A surface rich in glycine offers a binder few side chains to grip. The site studied here combined such a surface with an exposed β-strand, some hydrophobic side chains and a few charges, so a partner had to satisfy polar backbone groups while also covering nonpolar atoms. It belonged to molybdopterin-guanine dinucleotide biosynthesis protein A from Actinomycetes, and the binder was a miniprotein of 67 residues. All structures and outcomes described here were computed, and no affinity was measured.

The target sequence, possibly a single domain of the protein, was: MTTAGIVLAGGGARRLSGVDKPQLVVGGKALLRRAVDALAGVSPIVVVGPEREGYPEVVWTVEAERGAGPVAALEAGLARVGDAEFVVVLAGDLAAVTTSTVDRLRAAIGGDDGAVLVDPDGRLQWLIGVWRVAAVRSALPELTGGASLRAVFGGLRMVGVPSEPGESADIDTPEDLDGFSE

The starting binder was: SRKEEIAYYEKKALKKALKKVKKKTDKKIATIRAFMYFKWGGRYYFHFNVIYKDGTIDFVPISVKID

A model of the two together, with the target as the first chain:
Amino acid sequence: MTTAGIVLAGGGARRLSGVDKPQLVVGGKALLRRAVDALAGVSPIVVVGPEREGYPEVVWTVEAERGAGPVAALEAGLARVGDAEFVVVLAGDLAAVTTSTVDRLRAAIGGDDGAVLVDPDGRLQWLIGVWRVAAVRSALPELTGGASLRAVFGGLRMVGVPSEPGESADIDTPEDLDGFSE
Amino acid sequence: SRKEEIAYYEKKALKKALKKVKKKTDKKIATIRAFMYFKWGGRYYFHFNVIYKDGTIDFVPISVKID
């Protein structure tokens, strides 16, 4: 049984400062490098977004219309995973994701459609998860632009995997960088 | 089995979800379904999607103690 990976790494310039977040170095490692490293052991690794140097191991793709949202990006990534039965889906701005994160999600999915990380307060991390490719493909709307992840995944059945402290941390604002300055 | 354990607590959670919906609204339920569950701190958590007959959608989180 094969597992692919998708990192959603577009839209970085649309934040407060126009920063390309996947290239930000946090804890000695670019955010994109961290996400790709967390996918060690799955293949192919697909990155949805503008191509960046230093990633010979990944397959690059982009959604048909830039800025069309995360569901359109997911659709583009799913087009490149081939016959994989499972896919790990990660956001490109995660500051603390590891192979342990991915291993726990893969171990939890069982017969469900997906496994997603859950914060201690019950918040779902839609873009830290493992999914059955066939289930997600069937749940995609005909028009993916502007669609919400909740609308796609809410028709599926998933198990939550409780996060470890700080595991779901992302970089969304300049203030978030202050928490990871080393 | 794990499948039977989840089903047992999901049934309990559904009863609580239905009570919570009845207190919240007079709308008639078309479907109610747990789309996500997890186990944490001696409890099972279930997140229900509720679709009403008028087409509107509600989200109902429930937890139940593990015996």

In the starting model, the binder's first strand paired with the target's strand from Arg157 to Gly160, through backbone hydrogen bonds from binder residues Ala34, Phe35 and Tyr37. Binder Arg33 lay at one end of this pairing, and Phe38 and Trp40 at the other. Glu10 reached the target from the binder's first helix, Asn49 from its second strand and Phe59 from its third. Each mutant was made from the best design so far, called the baseline, and compared with it.

The first mutant had glutamine in place of Arg33, and predicted affinity decreased. The arginine had hydrogen-bonded to the backbone of target Gly154 and Leu156 and rested against Gly155, where a target helix gave way to a loop. Glutamine made no lasting contact. Although it can donate hydrogen bonds, it is shorter and uncharged, and probably could not serve these backbone groups as the guanidinium had.

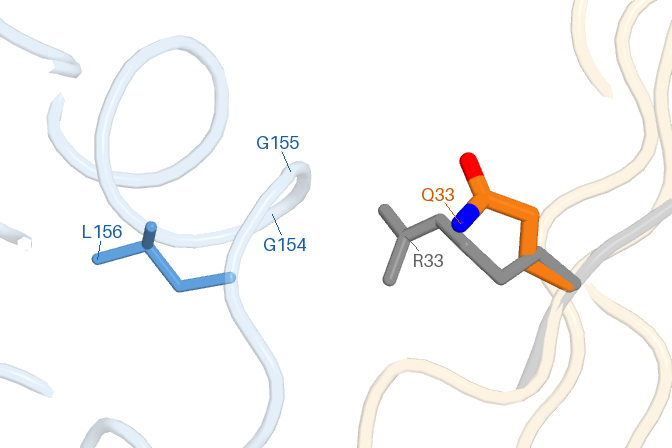
Glutamine in place of binder Arg33, near target Gly154, Gly155 and Leu156, with the old side chain in gray, the new one in orange and target residues in blue. Here and below, any dashes link polar atoms that lie close in one sampled model; only those that persist from model to model count as bonds in the text.

Tyrosine in place of Glu10, together with glutamine in place of Ala34, gave a large predicted loss. Glu10 had formed a salt bridge with target Arg157, and the backbone of Ala34 had hydrogen-bonded to the same residue. The mutant could not be placed reliably on the target. Removing the negative charge or crowding the paired strand might each have been responsible.

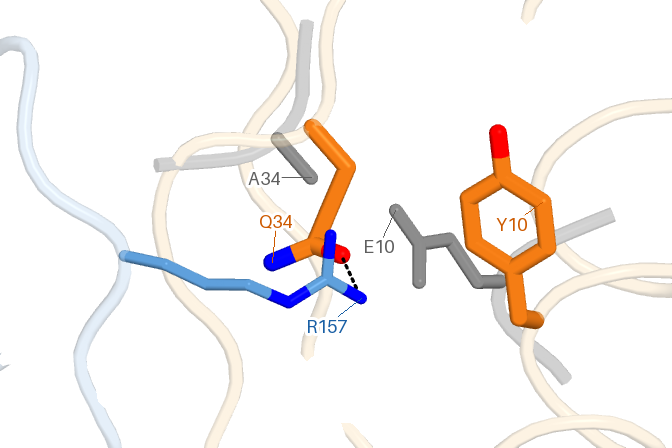
Tyrosine in place of binder Glu10 and glutamine in place of Ala34, with target Arg157.

With tryptophan in place of Glu10 and asparagine in place of Phe35, the design was a far poorer predicted binder. The model again gave no dependable arrangement of the two proteins. Besides removing the acidic partner of Arg157, this mutant put a small polar amide where a phenyl ring had covered target Leu124 and Gly154. Both edits were plausibly costly, but their effects could not be separated.

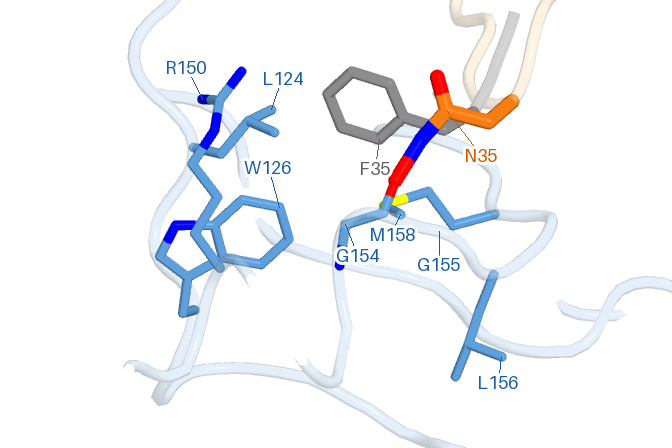
Asparagine in place of binder Phe35, among target residues including Leu124, Gly154 and Met158.

Valine in place of Phe35 was predicted to bind more weakly. The backbone pairing with target Met158 survived, but the side chain touched Gly155 instead of Leu124 and Gly154, and binder Arg33 lost its hold on the stretch from Gly154 to Leu156. Valine suits a β-strand well, yet it apparently lacked the size and flat face to fill this space and keep its neighbor seated.

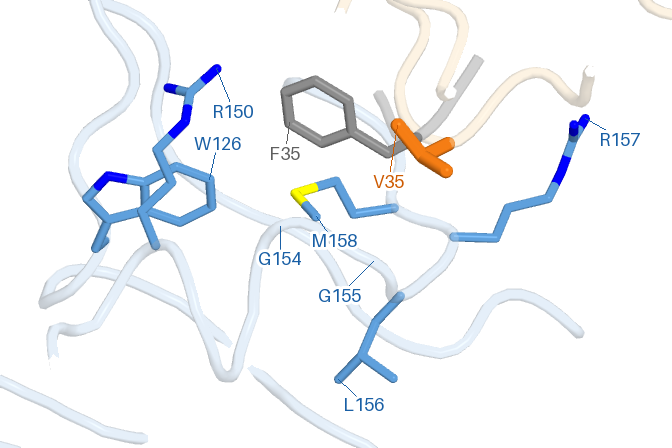
Valine in place of binder Phe35, near target Gly154, Gly155 and Met158.

For alanine in place of Arg33, the predicted effect was negative. A methyl group cannot donate hydrogen bonds, and the contacts with target Gly154, Gly155 and Leu156 disappeared. Binder Phe35 also came away from Leu124 and Gly154. Since an edit at either position could disturb the other, Arg33 and Phe35 seemed to support each other at this end of the strand.

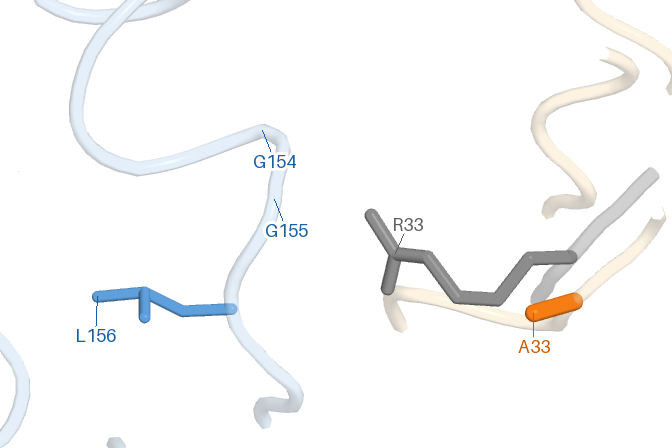
Alanine in place of binder Arg33, with target Gly154, Gly155 and Leu156.

Tryptophan in place of Phe38 increased predicted affinity. Both rings lay against target Val118 and Gly160. Elsewhere, binder Met36 gained a contact with Val116, while Phe35 lost Leu124 and Phe59 slipped from Arg150, so the contacts alone did not explain the result. One reasonable inference was that the broader indole covered more of the surface left open by the glycine. This mutant became the baseline.

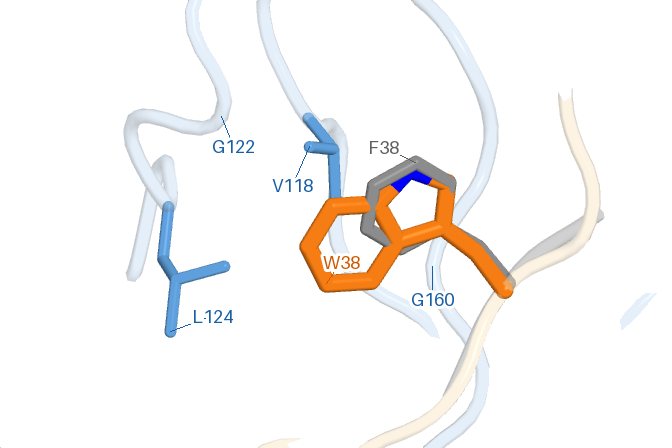
Tryptophan in place of binder Phe38, with target Val118, Gly122, Leu124 and Gly160.

Predicted affinity fell sharply with arginine in place of Glu10 and leucine in place of Phe59, and no trustworthy complex emerged. The first edit set a positive charge where the salt bridge to target Arg157 had been, while the second removed a ring that only grazed Arg150. Charge repulsion was the more obvious suspect, although neither edit was tested alone.

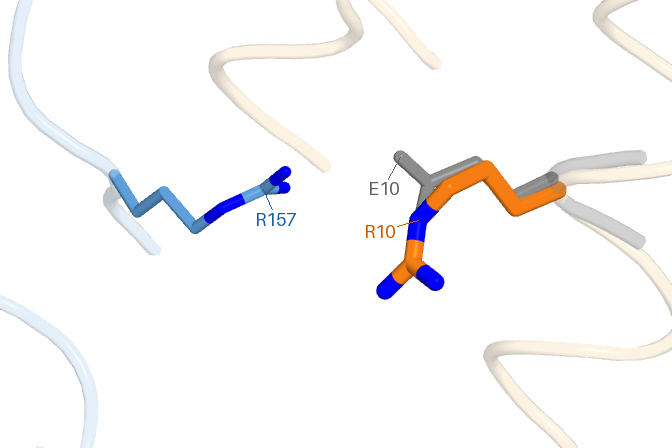
Arginine in place of binder Glu10, with target Arg157.

Phenylalanine in place of Ala34, combined with tyrosine in place of Lys39, brought a severe predicted loss. Ala34 had bonded to target Arg157 through its backbone, and Lys39 had only brushed Pro162. The mutant's position on the target was too uncertain for contacts to be read. A bulky ring at 34 might have obstructed the strand pairing, but a cost from Tyr39 could not be excluded.

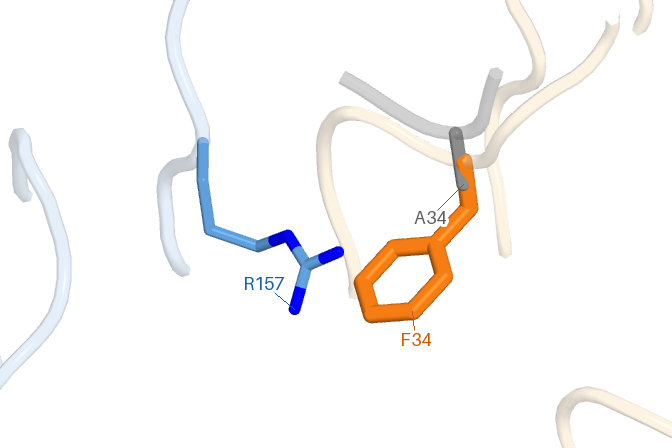
Phenylalanine in place of binder Ala34, with target Arg157.

A mutant with alanine in place of Met36 and tryptophan in place of Phe59 was predicted to bind much more tightly. Alanine gave up the methionine's contact with target Val116 but still touched Leu124 and Met158. Trp59 lay against Trp126 and Arg150, where the phenylalanine had scarcely reached the arginine. Binder Phe35 also regained Leu124, and Trp38 extended to Gly122. A smaller residue at 36 may have let the strand settle closer while the indole added aromatic surface, but the gain belonged to the pair. Both edits entered the baseline.

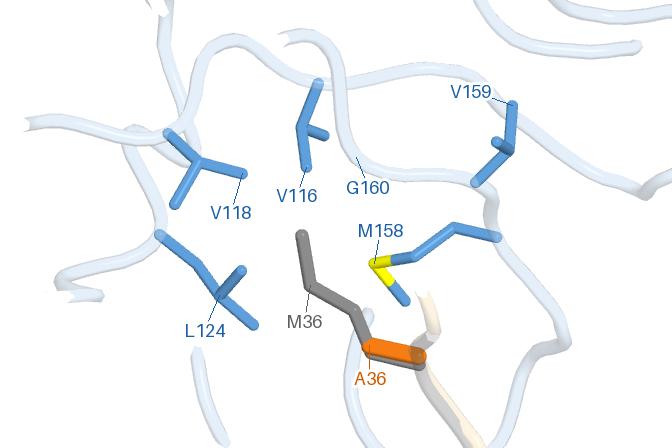
Alanine in place of binder Met36, near target Val116, Leu124 and Met158.

Lysine in place of Arg2 and valine in place of Tyr37 together made a much poorer predicted binder. Arg2, in the first helix, had been only marginally in touch with target Val159, and lysine made no persistent contact. Tyr37 had hydrogen-bonded to Asp112 and lain across that residue, Arg157, Met158 and Val159. Valine retained only the backbone pairing with Met158 and Gly160, and binder Ala36 lost Leu124. The missing ring and hydroxyl were the likelier cause, though the accompanying edit left this unproven.

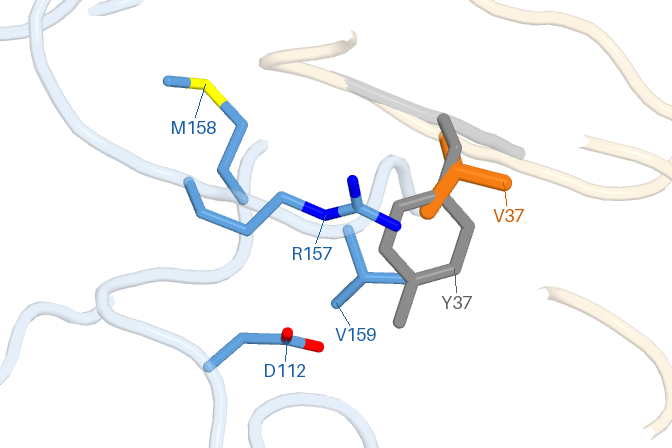
Valine in place of binder Tyr37, with target Asp112, Arg157, Met158 and Val159.

Arginine in place of Trp40 left predicted affinity essentially unchanged. Like the tryptophan, it rested on target Pro162, and it added contact with Pro120 and hydrogen bonds to the backbone of Asp119 and Pro120. At the rim of an interface, such bonds may do little more than replace bonds to water. The baseline kept Trp40.

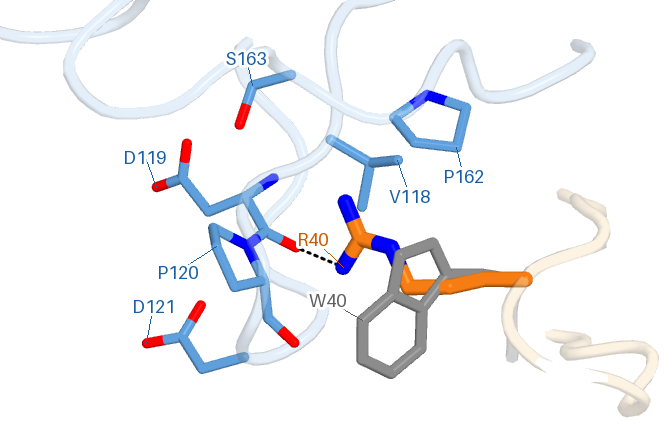
Arginine in place of binder Trp40, near target Asp119, Pro120 and Pro162.

The predicted effect of valine in place of Trp38 was negative. In this baseline the indole spanned target Val118, Gly122, Leu124 and Gly160. Valine kept Val118 and Gly160 and picked up Pro162, but reached neither Gly122 nor Leu124. Binder Phe35 gained Trp126, and Trp40 gained Val118 and Asp119, yet these additions apparently could not replace the broad ring.

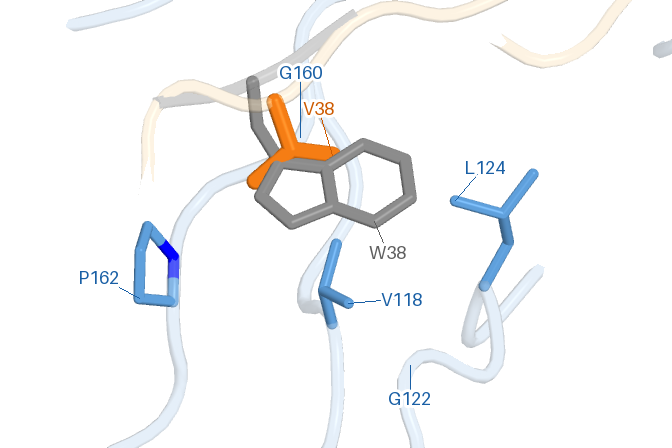
Valine in place of binder Trp38, with target Val118, Gly122, Leu124, Gly160 and Pro162.

With arginine in place of Tyr8 and tyrosine in place of Trp59, the predicted effect was neutral. Position 8, in the first helix, had no regular contact with the target in either form. Tyr59 stayed against target Arg150 but lost Trp126, which suggested that a smaller ring could serve there. Neither edit was carried forward.

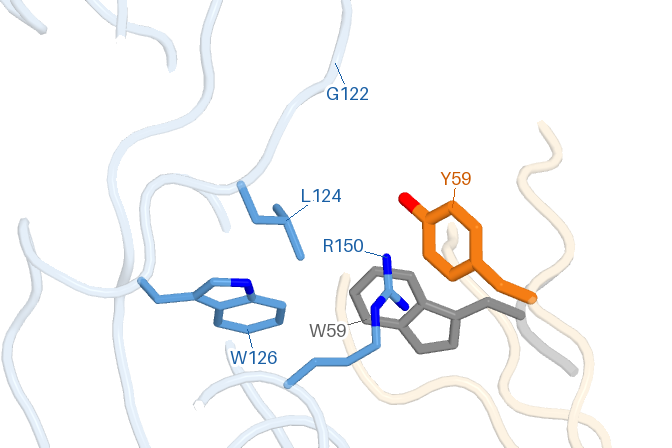
Tyrosine in place of binder Trp59, near target Trp126 and Arg150.

Phenylalanine in place of Trp40 gave neither a clear predicted gain nor a clear loss. The smaller ring met target Pro162 just as the indole had. Together with the arginine mutant, this indicated a tolerant position where several sizeable side chains could cover the proline. The baseline was unchanged.

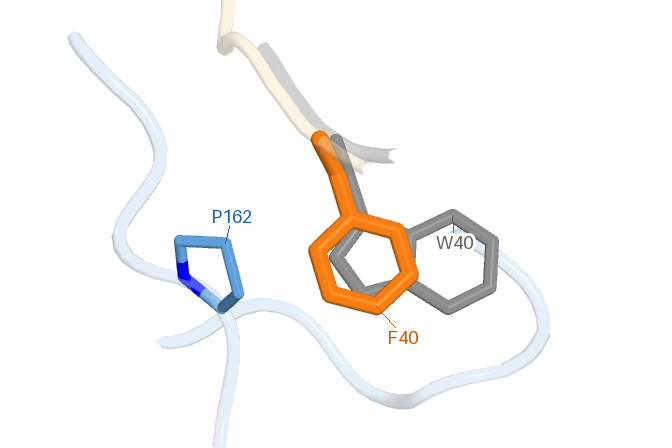
Phenylalanine in place of binder Trp40, with target Pro162.

Restoring phenylalanine in place of Trp38 decreased predicted affinity. The phenyl ring held target Val118 and Gly160 but, like valine, fell short of Gly122 and Leu124. A new contact between binder Trp40 and Pro120 did not compensate. Tryptophan had now outperformed phenylalanine in two backgrounds, suggesting that the size of the ring mattered as well as its aromatic character.

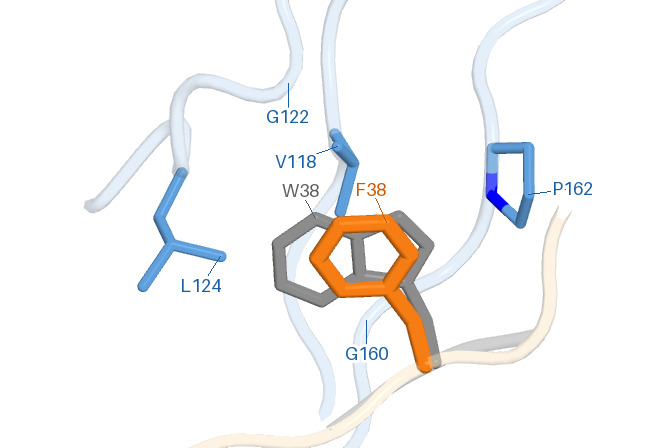
Phenylalanine in place of binder Trp38, with target residues including Val118, Gly122, Leu124 and Gly160.

Tyrosine in place of Trp59, this time alone, was predicted to bind about as tightly as the baseline. Again the ring kept target Arg150 and let go of Trp126. The contact between the two tryptophans therefore seemed dispensable, whereas either aromatic side chain could lie against the arginine. Trp59 was retained.

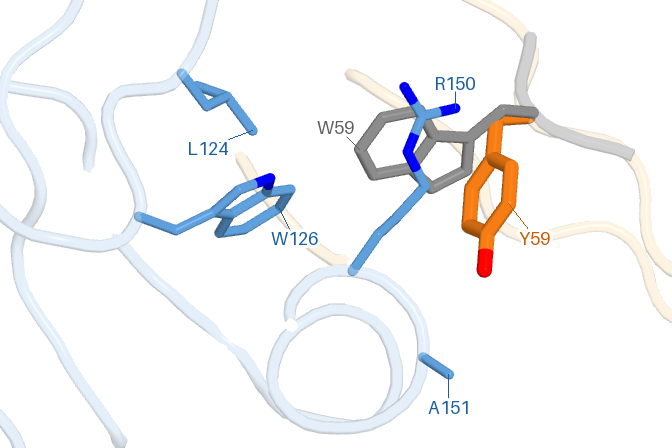
Tyrosine in place of binder Trp59, with target Leu124, Trp126, Arg150 and Ala151.

Leucine in place of Phe35 produced a predicted loss. The phenyl ring had covered target Leu124, Gly154 and Met158. Leucine preserved the backbone pairing with Met158 but leaned toward Gly155 and Leu156. Binder Arg33 lost its hydrogen bonds to Gly154 and Leu156, and Trp59 parted from Trp126. The resemblance to the valine mutant implied that hydrophobicity was not enough, and that a branched aliphatic group fitted less well than a flat ring.

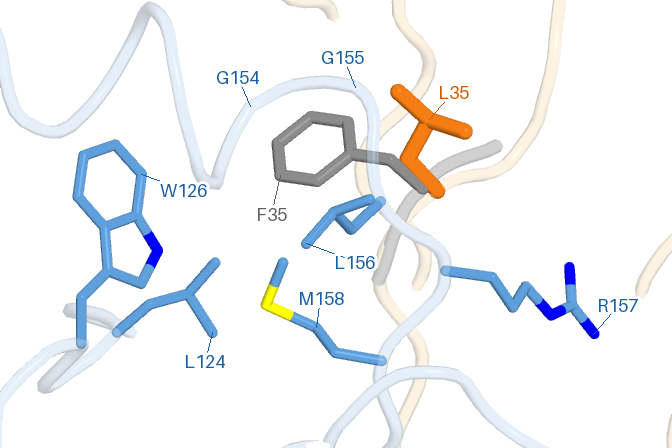
Leucine in place of binder Phe35, near target Leu124, Gly154, Gly155, Leu156 and Met158.

With arginine in place of Asn49, predicted affinity increased. The asparagine had hydrogen-bonded to target Arg150 and Gly154 in the starting model, but by this stage it only skimmed Gly154. Arginine was similarly loose against Gly154 and Gly155, while contact with target Trp126 passed from binder Trp59 to Phe35. These small shifts did not clearly explain the gain. A positive charge near the carbonyls at the end of the target helix might have helped. The edit was kept.

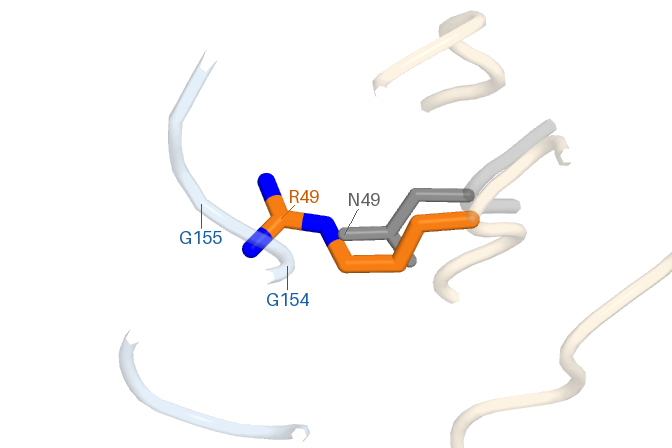
Arginine in place of binder Asn49, with target Gly154 and Gly155.

That mutant was the best design overall and a far better predicted binder than the start. It carried Ala36, Trp38, Arg49 and Trp59, and its interface was modelled with confidence.

Its sequence was: SRKEEIAYYEKKALKKALKKVKKKTDKKIATIRAFAYWKWGGRYYFHFRVIYKDGTIDWVPISVKID

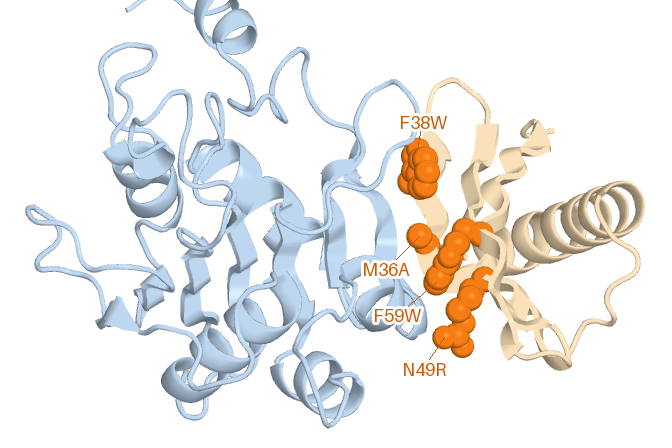
The final complex, with the target in pale blue, the binder in pale orange and the side chains that differ from the start as orange spheres.

Taken together, the predictions favored a binder strand paired with target Arg157 to Gly160, with side chains shaped to the glycine-rich surface around it. Binder position 33 needed arginine to bond with the backbone from target Gly154 to Leu156, and position 35 did best with phenylalanine over Leu124, Trp126, Gly154 and Met158. Position 38 favored tryptophan, broad enough to span Val118, Gly122, Leu124 and Gly160. Alanine at 36 was favored in combination with a large aromatic at 59, where tryptophan or tyrosine could lie against Arg150. Arginine was preferred to asparagine at 49, while position 40 accepted tryptophan, phenylalanine or arginine against Pro162.

The predictions also supported keeping an acidic residue at binder position 10 opposite target Arg157, a small residue at 34, and tyrosine at 37 reaching Asp112, although that evidence came only from paired edits. The edits most clearly to be avoided were those that shortened Arg33, replaced the ring at 35 with an aliphatic group, or shrank the tryptophan at 38.